# Heavy-chain and light-chain substitutions at an acetyltransferase surface

The target was a GNAT family N-acetyltransferase from *Corynebacterium hindlerae*; the sequence used may be one domain of it. Enzymes of this family transfer an acetyl group from acetyl-CoA to their substrates. The binder was an antibody Fv, numbered sequentially along each chain.

Target sequence: MLVAQLDDLTPRQVWELLKLRVDVFVVEQHCPYQEIDSIDLTAMHILAYDGPLVGYARVYAEEGVWHLGRLCVGKQARGTGLAQEIMHRALQLCDGPVHLTAQTPLVSWYEAFGFEVSGEEFDWDGIPHTPMRKKFLR

Starting design, heavy-chain then light-chain: VH: EVQLVESGGGLVQPGGSLRLSCATSGYTFDDHDMHWMRQAPGKGLEWVAGIDPKSGSTSYADSVKGRFTISVDKSKNTLYLQMNSLRAEDTAVYYCAREGKKFPILYIPWFDVWGQGTLVTVSS VL: DIQMTQSPSSLSASVGDRVTITCRASQDIDGFLNWYQQKPGKAPKLLIYYTRTLESGVPSRFSGSGSGTDYTLTISSLQPEDFATYYCQQFYDGPLTFGAGTKVEIK

Predicted starting complex, target first:
């Protein structure tokens, strides 16, 4: 896996990660929000290739707390264990507590990595979401 | 409201052919993978075939490979099952089923909407 | 193919009873399991997907649990409309396979 800040990626790699995110979150998931945001400028980007780019996540730290987001896998690579590999790599970068917002049906998947529910379920664009956190035990 | 309506079932002799249809409405057809399930009289459920309407990618149970063909007509929002070389063990109620919303990290084939079913009887 | 063994094959219960149905996979399926309800002459209806997530509109008296090879559907207080046959379905590997069903009957 490739791990880098945005400025350390080639223009092609930036295009690839943004294309994967748009294909999954905007086109597949029908979430027509600003997919590209200022967090991309400071985050650590995790790119998983199998020939083409097939998986992605980003992490960033804010006030002693890490945030994990934009976790996605191309449709053809789902069910191969790639999402677990990306999650493990992302957590290795985090030297503090980790927060994320999970789609509620996936809560048990995140719990397998030591995340616990940290807030009440809410609706986001017709999809239920649950805040989750992982304590830092190092 | 999402609706799936099967048709085309009936009585057919062994070795015969039949084409099932599943008319869909109330959702964007390309957003959901589609499947056929079957249930023999007094028996449990069996998965038969699946299709991704966007890519055209298909999959089949071993028991029907080479005999059954799943397909779609996107212009009619309709799913089909062409059944050839029918056998007595193919006798069942056939259901079309819609796969639920996709998840960005996992493949979860959960069948959130089913049709009412159409009976296929294969008998001499 | 992954074999799904449901138990019991049938049970009798009274309205208000707690009912537990089990499903055992022939291998670890990592929680990749759904539950369906089917009433006579009707299509199956999804109750629970991915071990424990309730489908929209499913009453909270239904719950799912389990891991590895062993999974459970629980009805905390059986209602008249819950008399049906229940099926588990795995989606871990190979063709999608269902259990043989558990028929819940009125006592």
């Amino acid at each position: 896996m490739l791990v880098a800040q945005l400025d350390d990626l080639t223009p092609r790699q930036v295009w690839e990660l943004l294309k994967l995110r748009v294909d999954v979150f905007v086109v597949e998931q029908h979430c027509p929000y600003q997919e590209i945001d200022s967090i991309d400028l400071t985050a650590m980007h995790i790119l998983a290739y199998d020939g083409p780019l097939v998986g992605y996540a980003r992490v960033y730290a804010e006030e002693g707390v890490w945030h994990l987001g934009r976790l996605c896998v191309g449709k053809q690579a789902r069910g191969t264990g790639l999402a677990q590999e990306i999650m493990h790599r992302a957590l290795q970068l985090c030297d503090g507590p980790v927060h994320l917002t999970a789609q509620t049906p996936l809560v048990s998947w995140y719990e397998a990595f030591g995340f616990e529910v940290s807030g009440e379920e809410f609706d986001w664009d017709g999809i239920p979401h649950t805040p989750m956190r992982k304590k830092f035990l190092r | 409201e999402v609706q799936l309506v099967e048709s085309g079932g009936g009585l057919v002799q062994p070795g015969g052919s039949l084409r099932l249809s599943c008319a869909t409405s109330g959702y964007t057809f390309d957003d959901h993978d589609m499947h056929w399930m079957r249930q023999a009289p007094g028996k449990g459920l069996e998965w038969v075939a699946g299709i991704d309407p966007k890519s055209g990618s298909t999959s089949y149970a071993d028991s029907v490979k080479g005999r059954f063909t799943i397909s779609v007509d996107k212009s009619k929002n309709t799913l089909y099952l062409q059944m050839n070389s029918l056998r007595a063990e193919d006798t069942a109620v056939y259901y079309c089923a819609r796969e639920g919303k996709k998840f960005p990290i996992l493949y979860i084939p959960w069948f959130d909407v089913w049709g009412q079913g159409t009976l296929v009887t294969v008998s001499s | 193919d992954i074999q799904m063994t449901q138990s019991p094959s049938s049970l009798s219960a009274s309205v208000g009873d707690r009912v537990t149905i089990t499903c055992r996979a022939s291998q670890d399926i990592d929680g990749f399991l759904n539950w369906y309800q089917q009433k006579p002459g009707k299509a199956p209806k999804l109750l629970i997907y991915y071990t424990r997530t309730l489908e929209s509109g499913v009453p909270s008296r239904f719950s799912g649990s389990g891991s590895g090879t062993d999974y459970t559907l629980t009805i905390s207080s059986l209602q008249p409309e819950d008399f049906a046959t229940y099926y588990c379905q795995q989606f871990y590997d190979g063709p999608l396979t269902f259990g043989a069903g558990t028929k819940v009957e009125i006592k």

All structures, and every gain, loss or absence of change in binding reported here, were computed, not measured.

The starting design was modelled with its heavy-chain CDR-H3 lying across a largely hydrophobic patch of the target. Heavy-chain Pro104 packed on target Phe25, Ile105 reached target Leu71, Cys72, Leu106 and Trp109, and Leu106 also met target Trp109. Charged and polar groups flanked this patch. Heavy-chain Asp33 and Asp52 both formed salt bridges with target Lys75, while light-chain Tyr49, Tyr50, Arg52 and Thr53 covered the side around target Pro105, Ser108, Trp109 and Glu111.

## The acidic residues of CDR-H1 and CDR-H2

The first trial examined heavy-chain Asp31 to Ser in CDR-H1. Asp31 hydrogen-bonded to target His30 and packed against it. Binding to the target was predicted to be greatly diminished by the substitution, and the starting design remained the running best. Ser31 still lay against His30 but no longer hydrogen-bonded to it. The shorter, uncharged side chain probably made a weaker partner for the histidine, and new Pro104 contacts with target Cys72, Gln103 and Leu106 did not make up for it.

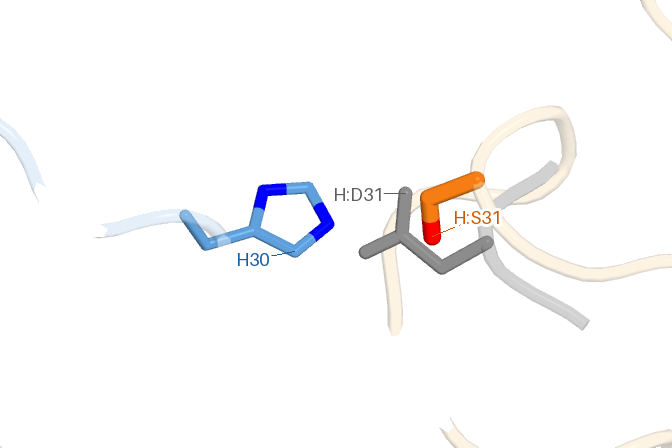
Heavy-chain Asp31 to Ser beside target His30, with the old side chain in gray, the new one in orange and the target residue in blue. Dashes in these pictures mark polar contacts in a single prediction; the text goes by what most predictions agree on, which may be fewer bonds.

The next trial took heavy-chain Asp52 to Glu in CDR-H2, where Asp52 formed a salt bridge with target Lys75. In this binder, the substitution was predicted to reduce binding by a large margin, so it was not kept. Glu52 preserved both the negative charge and the salt bridge, and Pro104 even gained contact with target Cys72. The listed contacts therefore do not explain the drop; the extra length of glutamate may have suited the site less well.

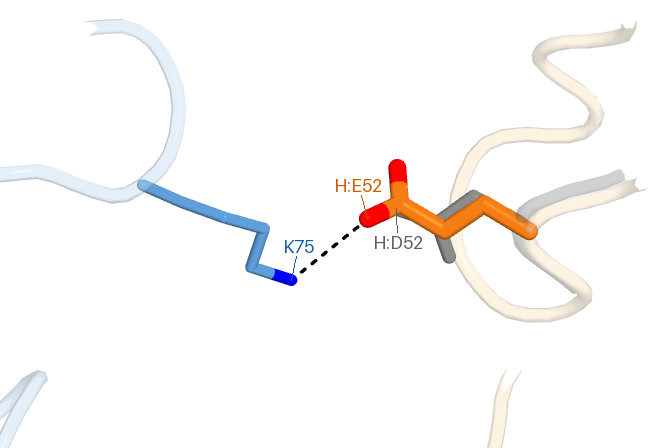
Heavy-chain Asp52 to Glu beside target Lys75.

## The CDR-H3 loop over the hydrophobic patch

Three heavy-chain substitutions were then combined: Asp31 to Gln, Phe103 to His and Ile105 to Met. Asp31 held target His30. Phe103 packed on target Pro105 and Leu106 while its backbone hydrogen-bonded to target Arg78, and Ile105 sat among target Leu71, Cys72, Leu106 and Trp109. In our computational screen, the combination was predicted to weaken binding strongly, and the running best was unchanged. The model gave no reliable placement for the three new side chains, so their contacts cannot be read, nor can the loss be assigned to any one of them.

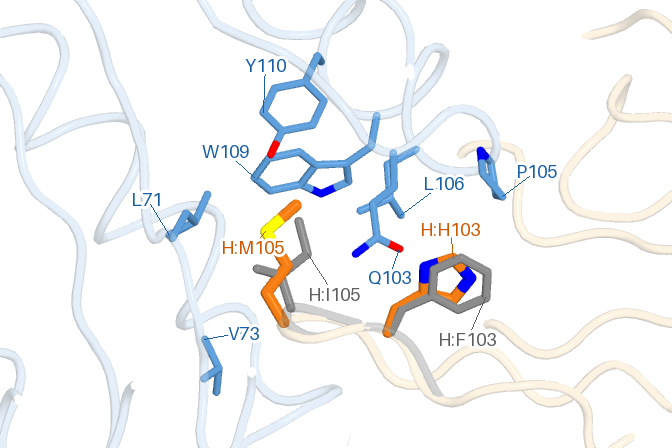
Heavy-chain Ile105 to Met and Phe103 to His, with target Leu71, Val73, Gln103, Pro105, Leu106, Trp109 and Tyr110.

Phe103 was next changed alone, to Asn. Predicted binding after heavy-chain Phe103 to Asn was worse than that of the running best, a plain loss rather than a large one, and Phe103 was retained. The backbone hydrogen bond to target Arg78 survived, as did packing on target Leu106, but contact with target Pro105 disappeared. Light-chain Thr53 also lost its contact with Pro105, while heavy-chain Pro104 gained target Gln103 and light-chain Tyr50 gained target Ser108. A small polar side chain probably covered this greasy surface less well than an aromatic ring.

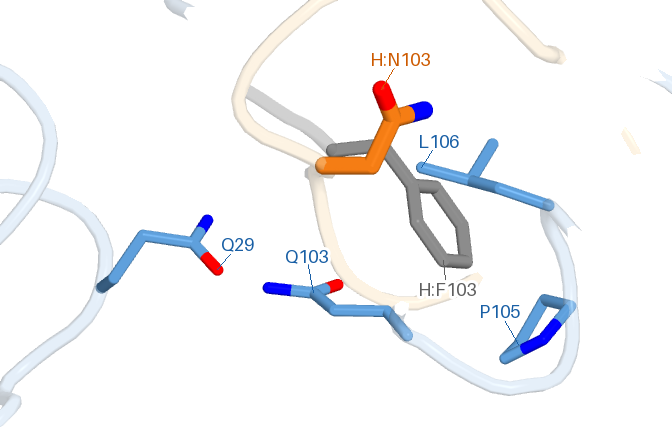
Heavy-chain Phe103 to Asn, with target Gln29, Gln103, Pro105 and Leu106.

Another heavy-chain trio followed: Lys102 to Glu, Tyr107 to Gln and Ile108 to Tyr. Lys102 packed on target Glu28 and Lys75, close to the latter's like charge, and its backbone hydrogen-bonded to target Gln29. Tyr107 packed on target Arg78, and Ile108 made only slight contact with target Leu106. Under these substitutions, predicted affinity for the target went down sharply, and none was carried forward. No trustworthy placement emerged for the new side chains. Reversing the charge at 102 put a negative group where target Glu28 had been a neighbor, which may have hurt, but the trial does not separate the three changes.

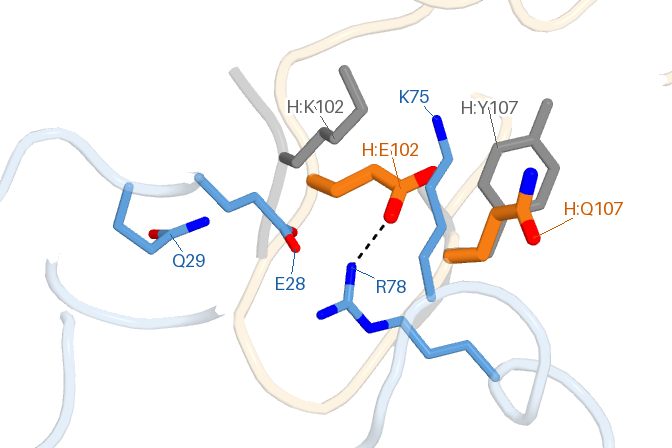
Heavy-chain Lys102 to Glu and Tyr107 to Gln, with target Glu28, Gln29, Lys75 and Arg78.

## CDR-H3 together with the light-chain CDR-L2

Here heavy-chain Phe103 to Tyr was examined with light-chain Tyr50 to Met and Arg52 to Lys. Tyr50 packed on target Trp109; Arg52 packed on target Ser108 and formed a salt bridge with target Glu111. Binding to the target was predicted to be greatly diminished by the set, which was set aside. Tyr103 kept all of Phe103's contacts and added target Gln103, and Pro104 gained target Val24, Gln29 and Cys72. On the light-chain side, Met50 lost Trp109 and only grazed Pro105, Lys52 lost the salt bridge and only grazed Ser108, and Thr53 left Pro105. The visible losses thus lay in the light chain, though the trial cannot prove that they caused the decline.

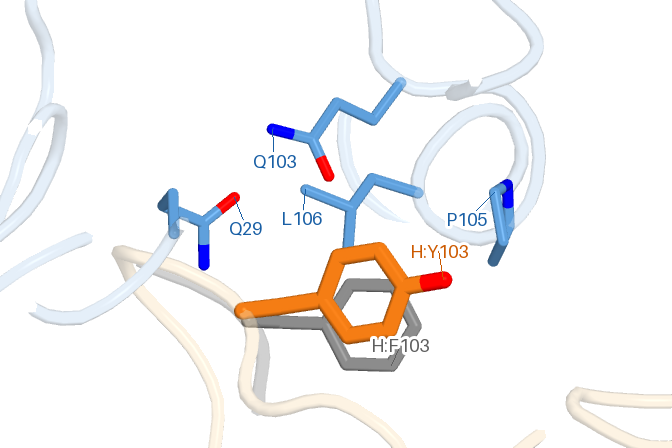
Heavy-chain Phe103 to Tyr, with target Gln29, Gln103, Pro105 and Leu106.

## Leu106 and its CDR-H3 neighbors

Heavy-chain Leu106 packed on target Trp109, and one trial changed it alone, to Ser. In this binder, Leu106 to Ser was predicted to reduce binding by a large margin, and leucine stayed. The new side chain could not be placed with confidence. Serine is smaller and more polar than leucine, so the likely cost was hydrophobic contact with the tryptophan.

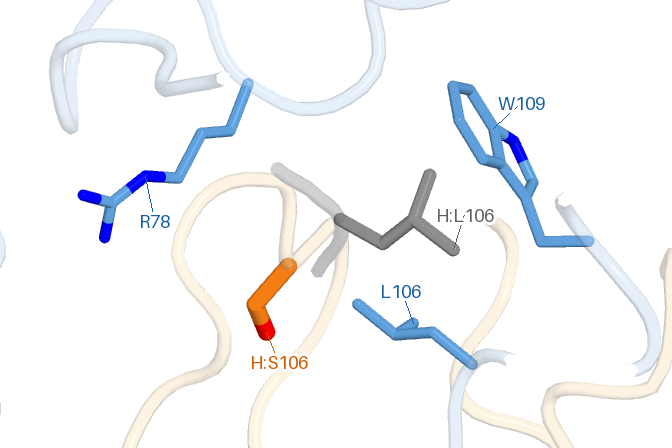
Heavy-chain Leu106 to Ser, with target Arg78, Leu106 and Trp109.

The same position was then altered to Glu, together with heavy-chain Phe103 to Ser. These two residues covered target Trp109 and target Pro105 and Leu106, respectively. In our computational screen, the pair was predicted to weaken binding strongly, leaving the running best as it was. Neither new side chain had a dependable position. Both substitutions replaced hydrophobic groups with polar ones, a probable burden on this surface, but their shares cannot be divided.

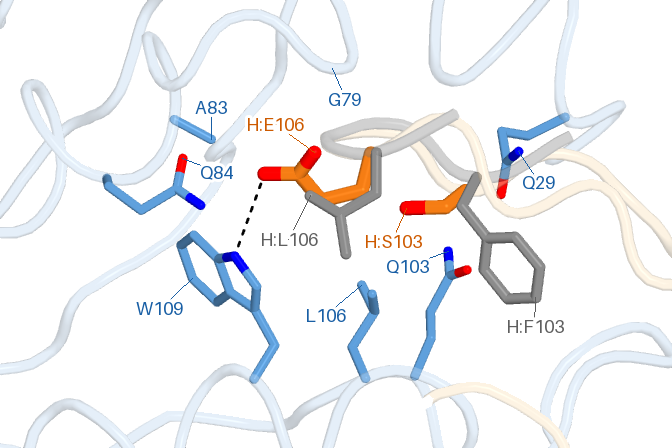
Heavy-chain Phe103 to Ser and Leu106 to Glu, with target Gln29, Gly79, Ala83, Gln84, Gln103, Leu106 and Trp109.

## Lys102 and residues away from the target

Heavy-chain Lys102 to Leu was tried with light-chain Pro95 to Ala in CDR-L3. Lys102 lay on target Glu28 and Lys75, whereas Pro95 had no steady target contact. Predicted binding after this pair was plainly better than that of the running best, and both changes were carried forward. Leu102 kept the packing on Glu28 and Lys75 and the backbone hydrogen bond to target Gln29, while the salt bridge between light-chain Arg52 and target Glu111 was lost. Removing a positive charge near Lys75 may have helped, but Pro95 to Ala was not tested separately.

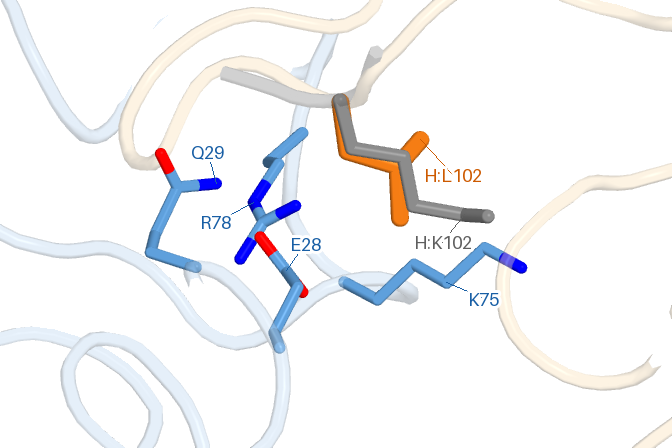
Heavy-chain Lys102 to Leu, with target Glu28, Gln29, Lys75 and Arg78.

From that design, heavy-chain His32 to Arg and Pro109 to Val were combined with light-chain Tyr92 to Arg. None of the three original residues made a steady target contact. Under the substitutions, predicted affinity for the target went up plainly, and all three joined the running best. The new residues did not touch the target steadily either. Elsewhere, Phe103 gained target Gln103, and Pro104 gained target Val24 and Gln29. An indirect effect on CDR-H3 is possible, but the contacts do not establish one or show which change mattered.

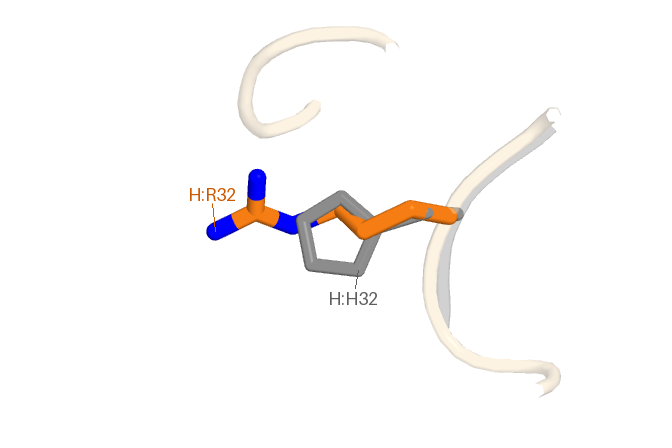
Heavy-chain His32 to Arg, with no target residue close enough to be drawn.

## CDR-H1 and CDR-H3 revisited

Here heavy-chain Asp31 to Ala and Phe103 to Gln were examined together. Asp31 hydrogen-bonded to target His30; Phe103 packed on target Gln103, Pro105 and Leu106 and kept its backbone bond to target Arg78. Binding to the target was predicted to be greatly diminished by the pair, and neither was retained. Ala31 packed on His30 without the hydrogen bond. Gln103 kept the backbone bond but packed only on Pro105. Pro104 exchanged target Val24 for Gln103 and Leu106, and heavy-chain Lys101 lost hydrogen bonds to target Gln29 and Gln103. Lost polar contact at 31 and lost aromatic cover at 103 are both plausible causes.

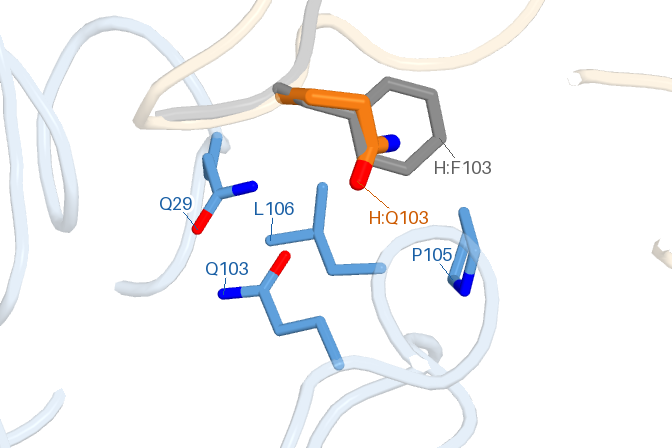
Heavy-chain Phe103 to Gln, with target Gln29, Gln103, Pro105 and Leu106.

Heavy-chain Phe103 to Lys was next paired with Leu106 to Gln. By then, heavy-chain Leu106 packed on target Leu106 as well as Trp109. In this binder, the pair was predicted to reduce binding by a large margin, and the running best stood. Neither side chain was placed reliably. Polar replacements probably suited the hydrophobic surface poorly, though the two effects remain entangled.

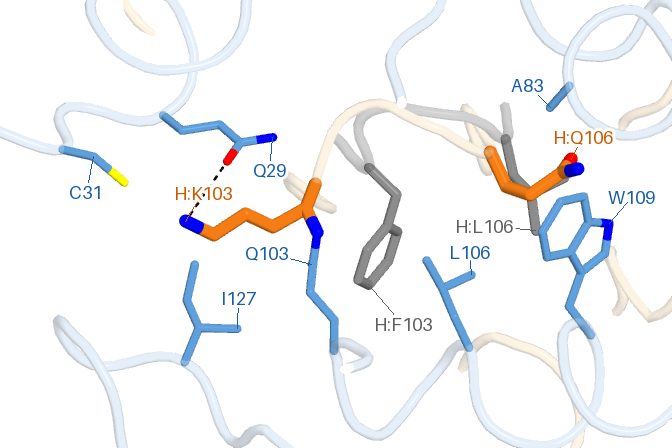
Heavy-chain Phe103 to Lys and Leu106 to Gln, with target Gln29, Cys31, Ala83, Gln103, Leu106, Trp109 and Ile127.

## Position 107 opposite target Arg78

Heavy-chain Tyr107 packed on target Arg78 and was changed alone, to Asp. In our computational screen, Tyr107 to Asp was predicted to weaken binding strongly, so tyrosine stayed. Asp107 still packed on Arg78, but Asp52 lost its salt bridge with target Lys75, and Lys101 lost its hydrogen bonds to target Gln29 and Gln103. An opposite charge facing Arg78 was evidently not enough in the model; disruption of these neighboring contacts is the likelier cause.

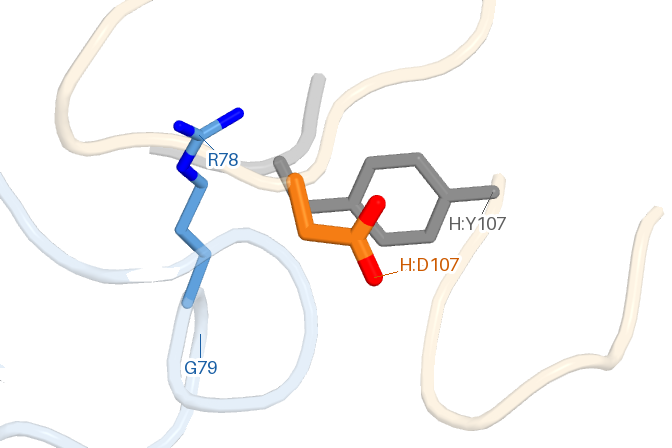
Heavy-chain Tyr107 to Asp, with target Arg78 and Gly79.

The same residue was also changed to Arg. Predicted binding after heavy-chain Tyr107 to Arg was plainly better than that of the running best, and the substitution was carried forward. Arg107 packed on target Arg78 as tyrosine had, while Lys101 lost target Ile127 and heavy-chain Leu106 lost target Leu106. The contacts do not explain this gain, particularly since two positive charges now lay close together.

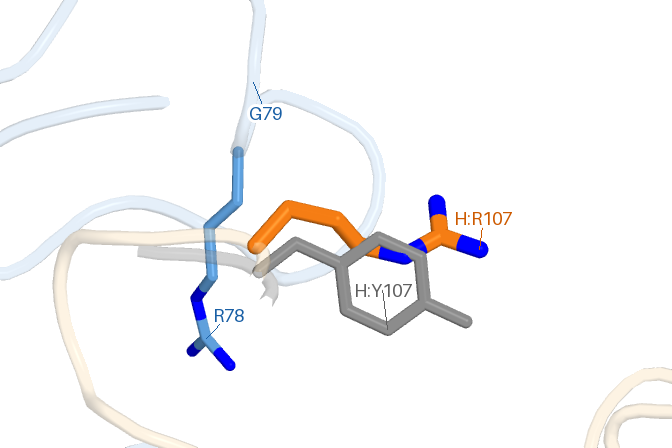
Heavy-chain Tyr107 to Arg, with target Arg78 and Gly79.

## The overall best design and what the target favors

The overall best was the design carrying heavy-chain His32 to Arg, Lys102 to Leu, Tyr107 to Arg and Pro109 to Val, with light-chain Tyr92 to Arg and Pro95 to Ala. It was predicted to bind far better than the starting design.

Final design, heavy-chain then light-chain: VH: EVQLVESGGGLVQPGGSLRLSCATSGYTFDDRDMHWMRQAPGKGLEWVAGIDPKSGSTSYADSVKGRFTISVDKSKNTLYLQMNSLRAEDTAVYYCAREGKLFPILRIVWFDVWGQGTLVTVSS VL: DIQMTQSPSSLSASVGDRVTITCRASQDIDGFLNWYQQKPGKAPKLLIYYTRTLESGVPSRFSGSGSGTDYTLTISSLQPEDFATYYCQQFRDGALTFGAGTKVEIK

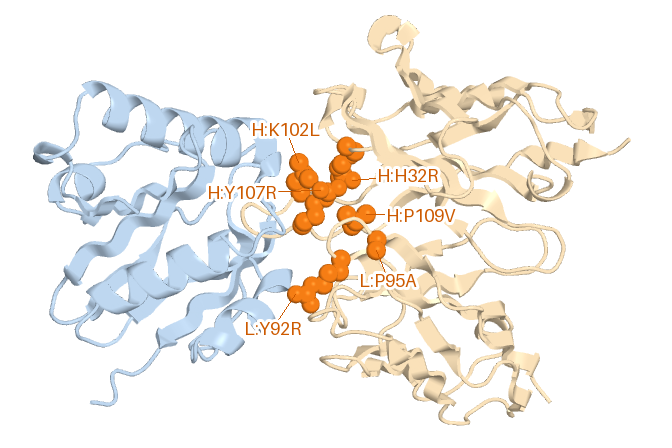
The whole final complex, with the target in pale blue, the binder in pale orange and the side chains that differ from the start as orange spheres.

The predictions favor a hydrophobic CDR-H3 over the target's patch. Leucine at heavy-chain 106 is the safest choice: serine alone was costly, and glutamate and glutamine failed in combinations. At 103, an aromatic ring is preferred to asparagine; the other polar replacements there were tested only in company, and tyrosine remains unresolved. Pro104 and Ile105 supply much of the remaining contact, but Pro104 was never changed and Ile105 only within a trio.

Around the patch, the predictions favor aspartate at heavy-chain 31, facing target His30, and at 52, facing target Lys75. Even glutamate was a poor substitute at 52. Asp33 also pairs with Lys75, though it was not tested. Leucine at 102 is favored with some doubt, because it arrived with a light-chain change. At 107, arginine is favored and aspartate is best avoided, a preference that simple charge pairing with target Arg78 does not predict.

In the light chain, keeping Tyr50 and Arg52 is the cautious choice, since their replacements were tried only together and alongside a heavy-chain change. The gains from residues away from the target are worth keeping as a set, but not yet as separate rules.